# A nanobody against a DUF4303 domain-containing protein

This site on a DUF4303 domain-containing protein from Eubacteriales poses a mixed chemical problem. Loops rich in aspartate and glutamate surround a hydrophobic patch of strand, with arginines on neighboring helices. A binder has to cover the nonpolar surface while accommodating the charges around it. All structures and binding effects described here come from calculation rather than experiment.

Target sequence: MEQFFLDLQPAIEKAVRHTMEKIRLEIGKEHIYSAALVTDSDCITLFLAVNTEEALARRDETDRTPERLAELRKYWSEELVSHVADGSFSLNRYIPDEWGYSDGTNSELNQVSRQLYDQEATLSDTDDDAYDEVHEQFQEQFLETVALVFETLQAEGVFAPETLCFISMSDDDRTPDIEDDSARRLNTPEQYEQFQTWASFFNG

Starting nanobody: QVQLQESGGGLVQAGGSLRLSCAASGSIYRRYDMTWYRQAPGKQREWVATMASVGVAAYASSVEGRFTLSRDNAKNTVYLQMNSLKPEDTAVYYCNLTSGGKKYWGQGTQVTVSS

Co-folded model of the target and the binder:
């Protein structure tokens, strides 16, 4: 397990570095404000998402249409939706699945996802009680590895200092804590405060 | 609170195509992943592909280039287009969604590929 993640880390770094080069060409002159590495609840996939202030603004304008506001009311409180409607809250600012740019289908990160699944699948040989503990350890080591990838790439300048970096997970009870912990770890205190302010709108 | 319904399975000749659907109902926000697994008789369940919440797909090596995922967010449905089918693709195909840390499984749909 430990050797697997030692070998995986440079593979992720390479894949993200190359994917960012491609995304920057797509983005052109737009201004990147955030990037996320996103996994599923089982930690068998890894994807990159990136957003720009320009893409966010286009999405926020769409969210203020009557049709979109009606849809948002199915999922969010009237208080939150009223802030979306009056423009005082940018709902999608730190929701990676609503962002404008990501790695493409069959990207180099797909190879990372295959390695994650193949390694996770070897855990099925344990009994049910030991499986849960070993699976949790796998996920913890994976999330640590992803954080180290971000730190390495930030030090290389792959992500600019103004880019807020965090780790996200699909809809999971752990997602808010994973996002908050990584946003705190990977960014300046000022950037983290901006993330916390945004996140506070979901707490009512 | 989430219910999944697979459809689109059936019998097909080798080299043929099928399109599977996995429709999710219940209280779902669009940040879900939807994953396809398959299980042949006497074998362990095998990961096939994941449609991530960010709209990107990852595929197992055994199906890459032959299978394609797509998603219709308005219908909360993920599609698995299966081309160039082989007898080894014969299995029950299950969709899976994780929401709030809970796993939801469909009942499965049989795919049988004859030589």
């Amino acid at each position: 397990m430990e050797q697997f993640f030692l070998d995986l880390q440079p593979a992720i770094e390479k894949a993200v570095r190359h994917t960012m080069e491609k995304i920057r060409l797509e983005i052109g002159k737009e201004h990147i404000y955030s990037a996320a590495l996103v996994t599923d609840s089982d930690c068998i996939t890894l994807f990159l998402a990136v957003n720009t202030e320009e893409a966010l603004a286009r999405r926020d304008e769409t969210d203020r249409t009557p049709e979109r506001l009606a849809e948002l009311r199915k999922y969010w409180s009237e208080e939150l939706v009223s802030h979306v409607a009056d423009g005082s809250f940018s709902l999608n600012r730190y929701i990676p699945d609503e962002w404008g740019y990501s790695d493409g289908t069959n990207s180099e990160l797909n190879q990372v996802s295959r390695q994650l699944y193949d390694q996770e699948a070897t855990l099925s040989d344990t009994d049910d009680d030991a499986y849960d503990e070993v699976h949790e350890q796998f996920q913890e080591q994976f999330l640590e590895t992803v954080a180290l990838v971000f730190e390495t790439l930030q030090a290389e300048g792959v992500f600019a200092p103004e880019t807020l970096c965090f780790i996200s997970m699909s809809d999971d009870d752990r997602t808010p804590d994973i996002e908050d912990d990584s946003a705190r770890r990977l960014n300046t205190p000022e950037q983290y405060e901006q993330f916390q302010t945004w996140a506070s709108f979901f707490n009512g | 609170q989430v219910q999944l319904q697979e459809s689109g399975g059936g019998l097909v000749q080798a080299g043929g195509s099928l399109r599977l659907s996995c429709a999710a109902s219940g209280s779902i926000y669009r940040r879900y992943d939807m994953t396809w697994y398959r299980q042949a008789p006497g074998k362990q369940r095998e990961w096939v592909a994941t449609m991530a919440s960010v709209g990107v797909a990852a595929y197992a090596s055994s199906v890459e280039g032959r299978f394609t995922l797509s998603r219709d967010n308005a219908k909360n449905t993920v599609y698995l287009q299966m081309n160039s089918l082989k007898p080894e693709d014969t299995a029950v195909y299950y969709c899976n969604l994780t929401s709030g840390g809970k796993k939801y499984w469909g009942q499965g749909t049989q795919v049988t590929v004859s030589s």

Residues are numbered sequentially along each chain, not by an antibody scheme. Each variant is compared with the parent, the best design up to that point.

Variant 1. S53N+V54I, both in CDR2, gives higher predicted affinity. Ser53 only rests against the target's Asp97, whereas Asn53 hydrogen-bonds to it and also reaches Ser170. Ile54 keeps the valine's contacts with the target's Val38, Phe47 and Pro96 and adds Ala49. Elsewhere, the binder's Arg31 gains a salt bridge to Glu98. An amide suits the acidic loop and a branched hydrocarbon suits the patch, so either swap could contribute. Both are carried forward.

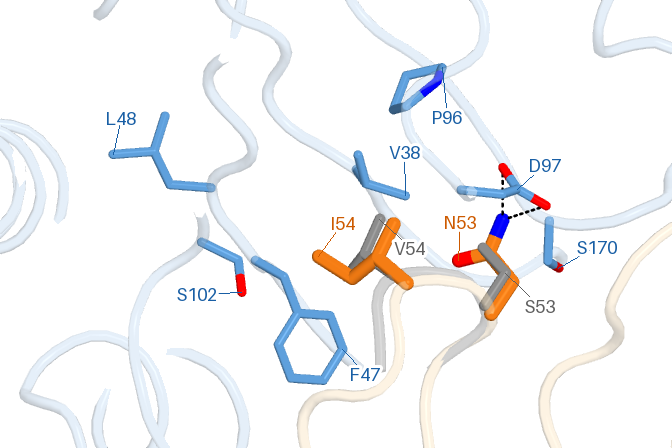
S53N+V54I, with old side chains in gray, new ones in orange and target residues, including Val38, Phe47, Pro96, Asp97 and Ser170, in blue. In every panel, a dashed line is a polar contact in that particular model; the description keeps to bonds found in a majority of the models.

Variant 2. D33A+V56A scores above the parent. In CDR1, Asp33 hydrogen-bonds to the target's Ser170 but sits near the like charge of Asp40; alanine only grazes both. In CDR2, Ala56 stays on the target's Phe47 and loses the valine's contact with Asp103. Relief of repulsion may outweigh the lost hydrogen bond, though the swaps are not tested separately. This becomes the parent.

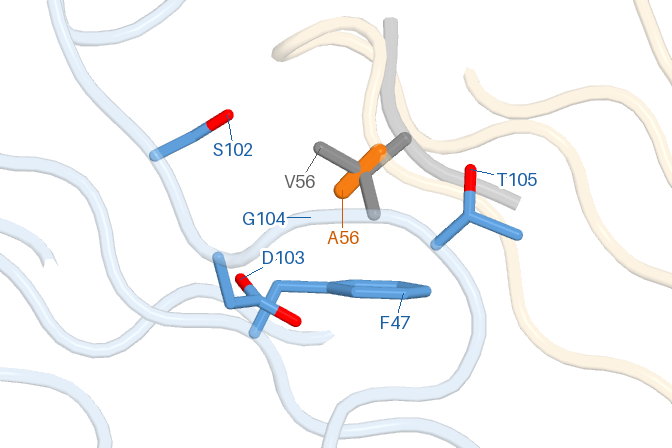
V56A beside the target's Phe47 and Asp103.

Variant 3. I54R+T98H is computed to be strongly unfavorable. Arg54 leaves the hydrophobic patch for the target's Glu98 and Trp99, close to the positive Arg59. In CDR3, His98 keeps the threonine's contact with the target's Ser41 and adds a hydrogen bond. Lost nonpolar packing and new repulsion at position 54 are the likelier cause, and the parent stays.

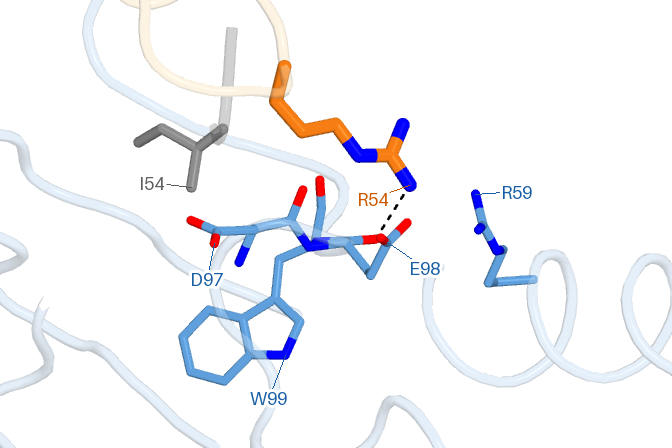
I54R with the target's Arg59, Asp97, Glu98 and Trp99, the old binder overlaid on the new pose.

Variant 4. With T50S alone, predicted affinity is much lower. Thr50 in CDR2 packs against the target's Thr45, which serine hardly reaches. Serine keeps the hydroxyl but lacks the methyl group, suggesting that a close fit matters at this spot. Thr50 is retained.

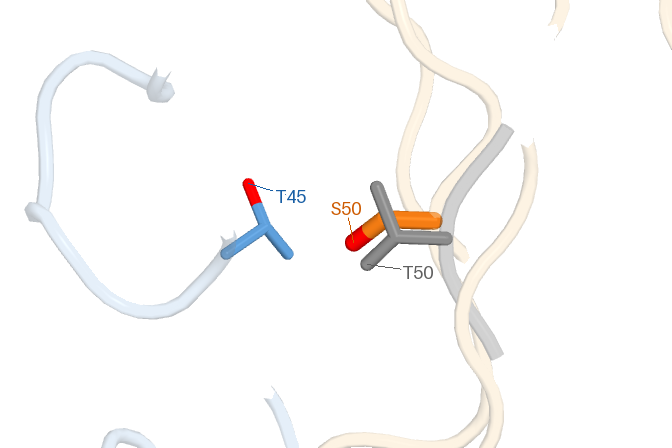
T50S next to the target's Thr45.

Variant 5. R31H+A56H scores far below the parent. In the parent, Arg31 of CDR1 lies against the target's Asp97 and forms a salt bridge with Glu98, while Ala56 sits on Phe47. The variant cannot be placed reliably on the target, so its contacts offer no explanation. Lost charge or crowding at Phe47 could be responsible, and neither swap is kept.

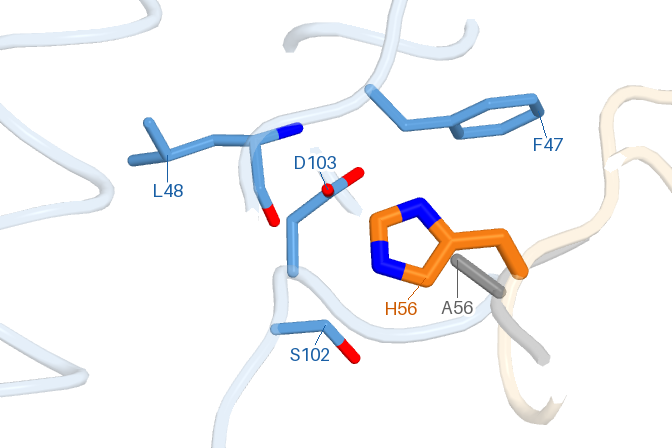
A56H with the target's Phe47, Leu48, Ser102 and Asp103.

Variant 6. Predicted affinity is lower for R31Y+K103Q. Tyr31 still lies against the target's Asp97 and Glu98, but a hydrogen bond to Glu98 replaces the salt bridge. In CDR3, Gln103 likewise turns the lysine's salt bridge with the target's Asp42 into a hydrogen bond. Giving up two positive charges at an acidic surface plausibly explains the drop. The parent stands.

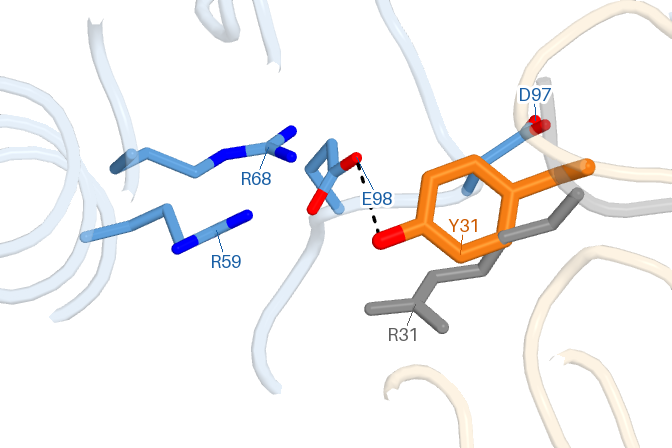
R31Y near the target's Asp97 and Glu98.

Variant 7. R31F+S99R scores about level with the parent and is set aside. Phe31 packs against the target's Asp97 and Glu98 and bonds to Asp97 through its backbone, but loses the salt bridge. In CDR3, Arg99 forms a salt bridge with the target's Asp171, where serine made a hydrogen bond. The binder's Arg30 also pairs with Glu179, so new ion pairs may offset the lost one.

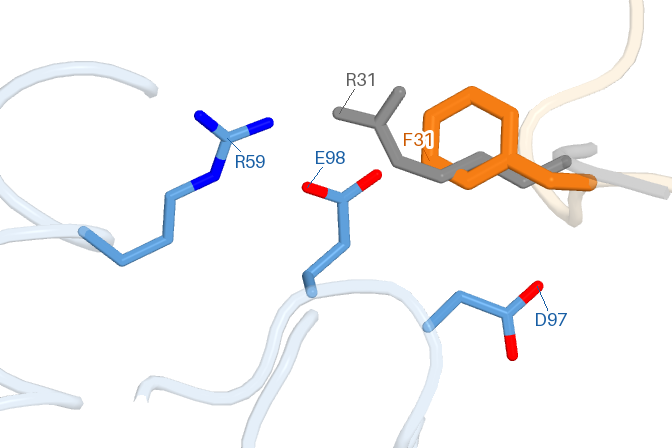
R31F near the target's Asp97 and Glu98.

Variant 8. Y59M leaves predicted affinity essentially unchanged. This CDR2 position hydrogen-bonds to the target's Asn110 and Arg114 through its backbone, which methionine does equally well. Contacts gained elsewhere, including the binder's Tyr29 against Ile95, bring no net benefit. The ring appears dispensable, although the parent keeps it.

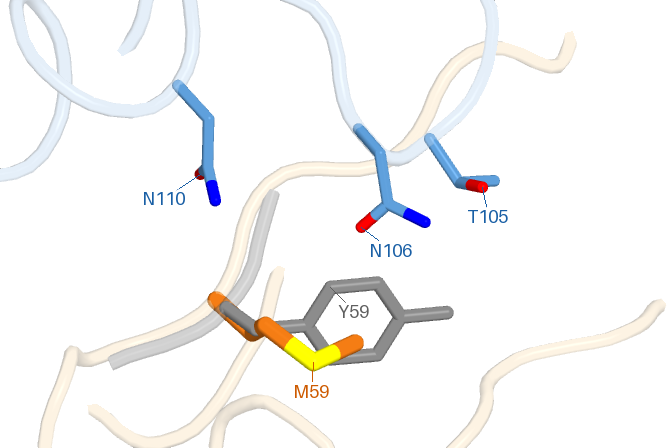
Y59M with the target's Thr105, Asn106 and Asn110.

Variant 9. G100D in CDR3 is computed to be neutral. Gly100 only skims the target's Asp171 and Asp173, and aspartate puts a like charge near Asp171. The binder's Arg30 meanwhile gains contacts with Ile95, Asp97 and Asp171, which may mask some repulsion. The swap is not adopted.

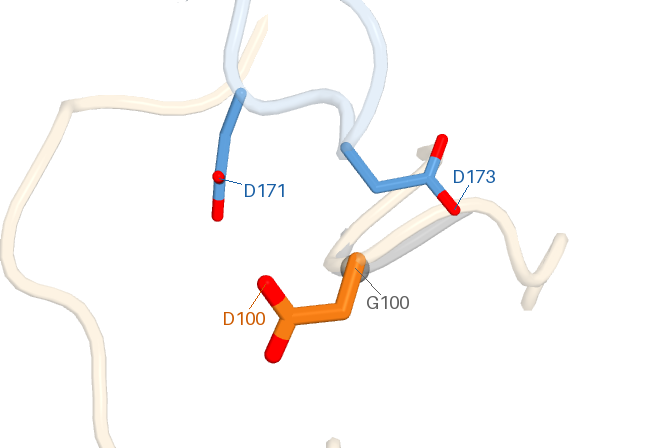
G100D beside the target's Asp171 and Asp173.

Variant 10. Y29M+A57S scores much the same as the parent, which stays. Tyr29 in CDR1 lies on the target's Tyr75 and Trp76, and methionine keeps only Trp76. In CDR2, Ser57 is as marginal to Phe47 and Asn110 as alanine was. The contact with Tyr75 seems to be worth little.

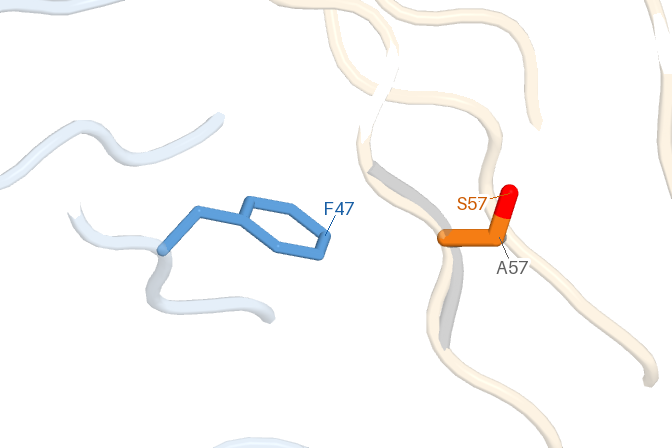
A57S near the target's Phe47.

Variant 11. Y29S raises predicted affinity. Ser29 gives up the target's Tyr75 and Trp76 and instead hydrogen-bonds to Asp171, while the binder's Arg31 gains a salt bridge to Asp97. A small polar residue may let CDR1 settle against the acidic loops in a way that tyrosine and methionine do not. This is the new parent.

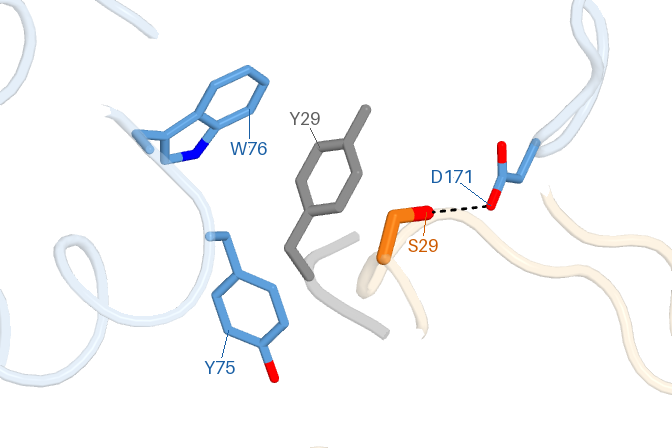
Y29S with the target's Tyr75, Trp76 and Asp171.

Variant 12. G100E makes no appreciable difference to predicted affinity. In the current parent, Gly100 hydrogen-bonds to the target's Asp171 through its backbone, and Glu100 preserves that bond. As with aspartate, the acid is tolerated without apparent benefit, so glycine remains.

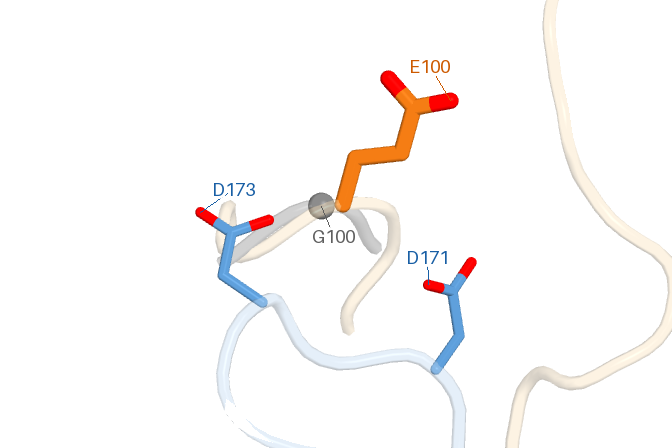
G100E beside the target's Asp171 and Asp173.

Variant 13. For T50P+G101S, predicted affinity is far lower. Pro50 still packs against the target's Thr45, and Ser101 in CDR3 is about as peripheral to Asp173 as glycine was. The contacts do not account for the loss. Proline removes a backbone hydrogen-bond donor and serine is less flexible than glycine, so either might strain the binder. Both are dropped.

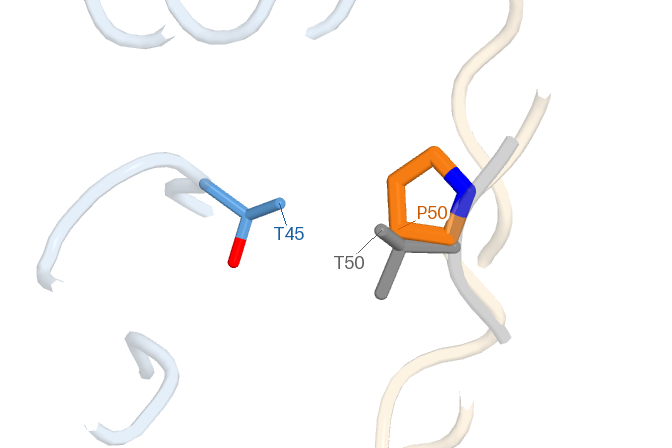
T50P next to the target's Thr45.

Variant 14. I54V, a return to the starting residue, scores on a par with the parent. Valine holds on to the target's Val38, Phe47 and Pro96, loses Ala49 and Asp97, and picks up Ser102, to which the binder's Gly55 now hydrogen-bonds. Either branched side chain seems sufficient, hinting that Asn53 mattered more in variant 1. Ile54 stays.

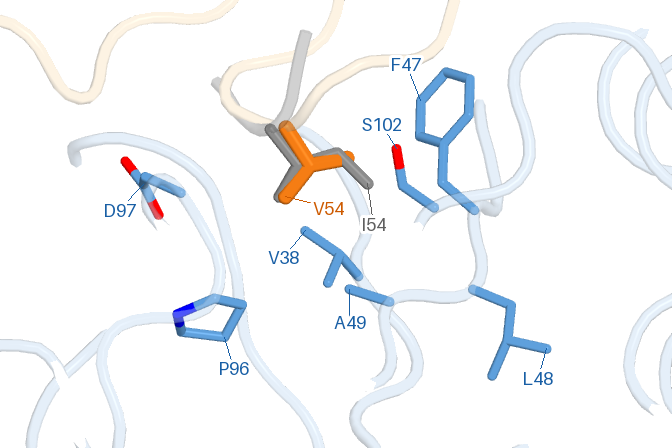
I54V among the target's Val38, Phe47, Ala49, Pro96 and Ser102.

Variant 15. The computed effect of N96D in CDR3 is negligible. Asn96 scarcely meets the target's Asp42, and aspartate brings a like charge near it. The position may be too peripheral for that repulsion to count. The parent is unchanged.

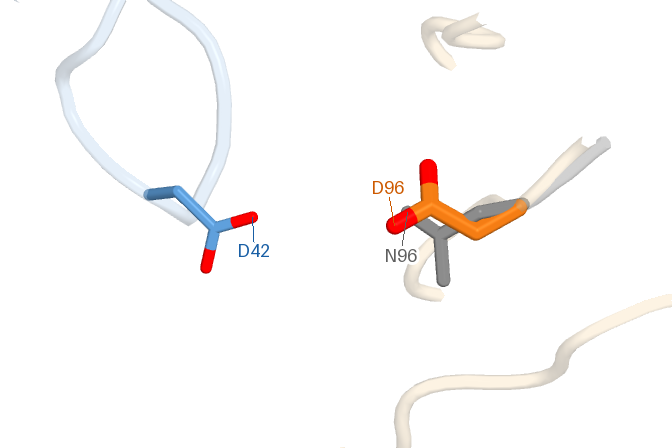
N96D near the target's Asp42.

Variant 16. Y32F+A57L is computed to be highly unfavorable and is discarded. Tyr32 in CDR1 brushes the target's Ser170 and Asp171, whereas phenylalanine makes no lasting contact. Leu57, like alanine, has only glancing contacts around the target's Phe47 and Asn110. Such small changes do not explain so large a loss, and neither swap can be singled out.

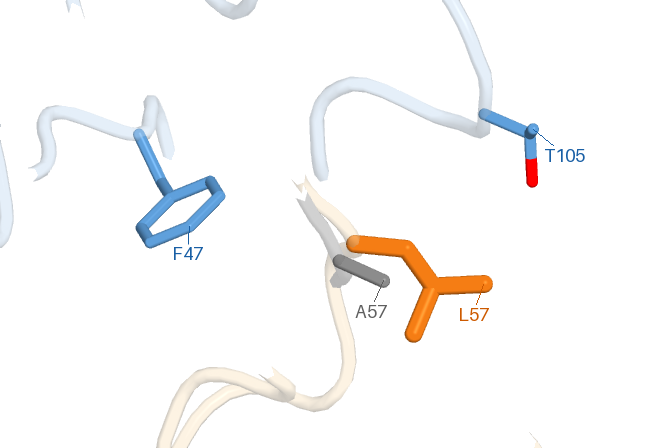
A57L near the target's Phe47 and Thr105.

Variant 17. A57S+Y59L yields about the same predicted affinity as the parent. Ser57 now hydrogen-bonds to the target's Thr105 and pairs backbone to backbone with Asn106. Leu59 loses the tyrosine's packing against Thr105 but keeps the backbone bonds to Asn110 and Arg114. Gains and losses may cancel, and the swaps are not taken up.

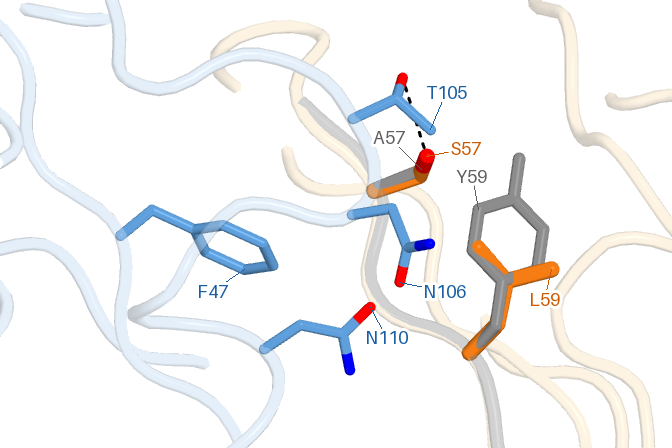
A57S+Y59L with the target's Phe47, Thr105, Asn106 and Asn110.

The best design overall is variant 11, which carries Y29S+D33A+S53N+V54I+V56A. Its predicted affinity is much higher than that of the starting nanobody, and its interface is modelled with confidence.

Final nanobody: QVQLQESGGGLVQAGGSLRLSCAASGSISRRYAMTWYRQAPGKQREWVATMANIGAAAYASSVEGRFTLSRDNAKNTVYLQMNSLKPEDTAVYYCNLTSGGKKYWGQGTQVTVSS

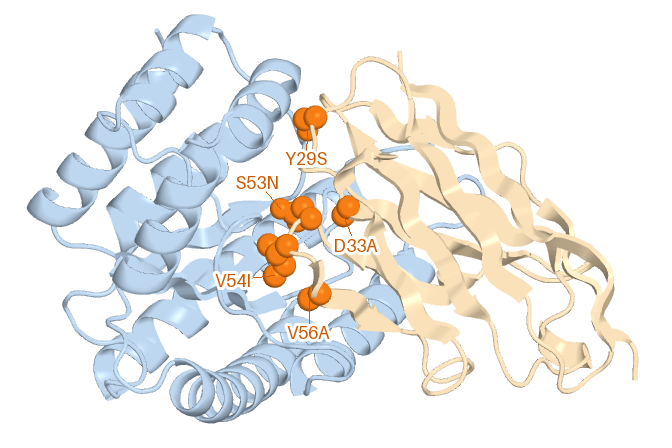
The whole final complex, with the target in pale blue, the binder in pale orange and side chains that differ from the start as orange spheres.

## What the target wants from a binder

At the hydrophobic patch, the predictions favor compact nonpolar side chains in CDR2: isoleucine or valine at 54 against the target's Val38, Phe47 and Pro96, and alanines at 52, 56 and 58 on Phe47. They also favor threonine at 50, against the target's Thr45.

Along the acidic loops, they favor hydrogen-bond donors and positive charge. The binder's Ser29 and Ser99 bond to Asp171, Asn53 bonds to Asp97, Arg31 pairs with Asp97 and Glu179, and Lys103 pairs with Asp42. Alanine at 33 avoids placing an acid beside the target's Asp40. Binder positions 59 and 100 bond through the backbone and accept the other side chains tried. Framework residues Trp47 and Glu64 engage the helix bearing the target's Arg114, though neither is varied.

The clearest thing to avoid is trimming Thr50 to serine. On the weaker evidence of paired swaps, the predictions also disfavor arginine at 54, proline at 50, larger residues such as histidine at 56 or leucine at 57, and removing the binder's positive charges without replacing them.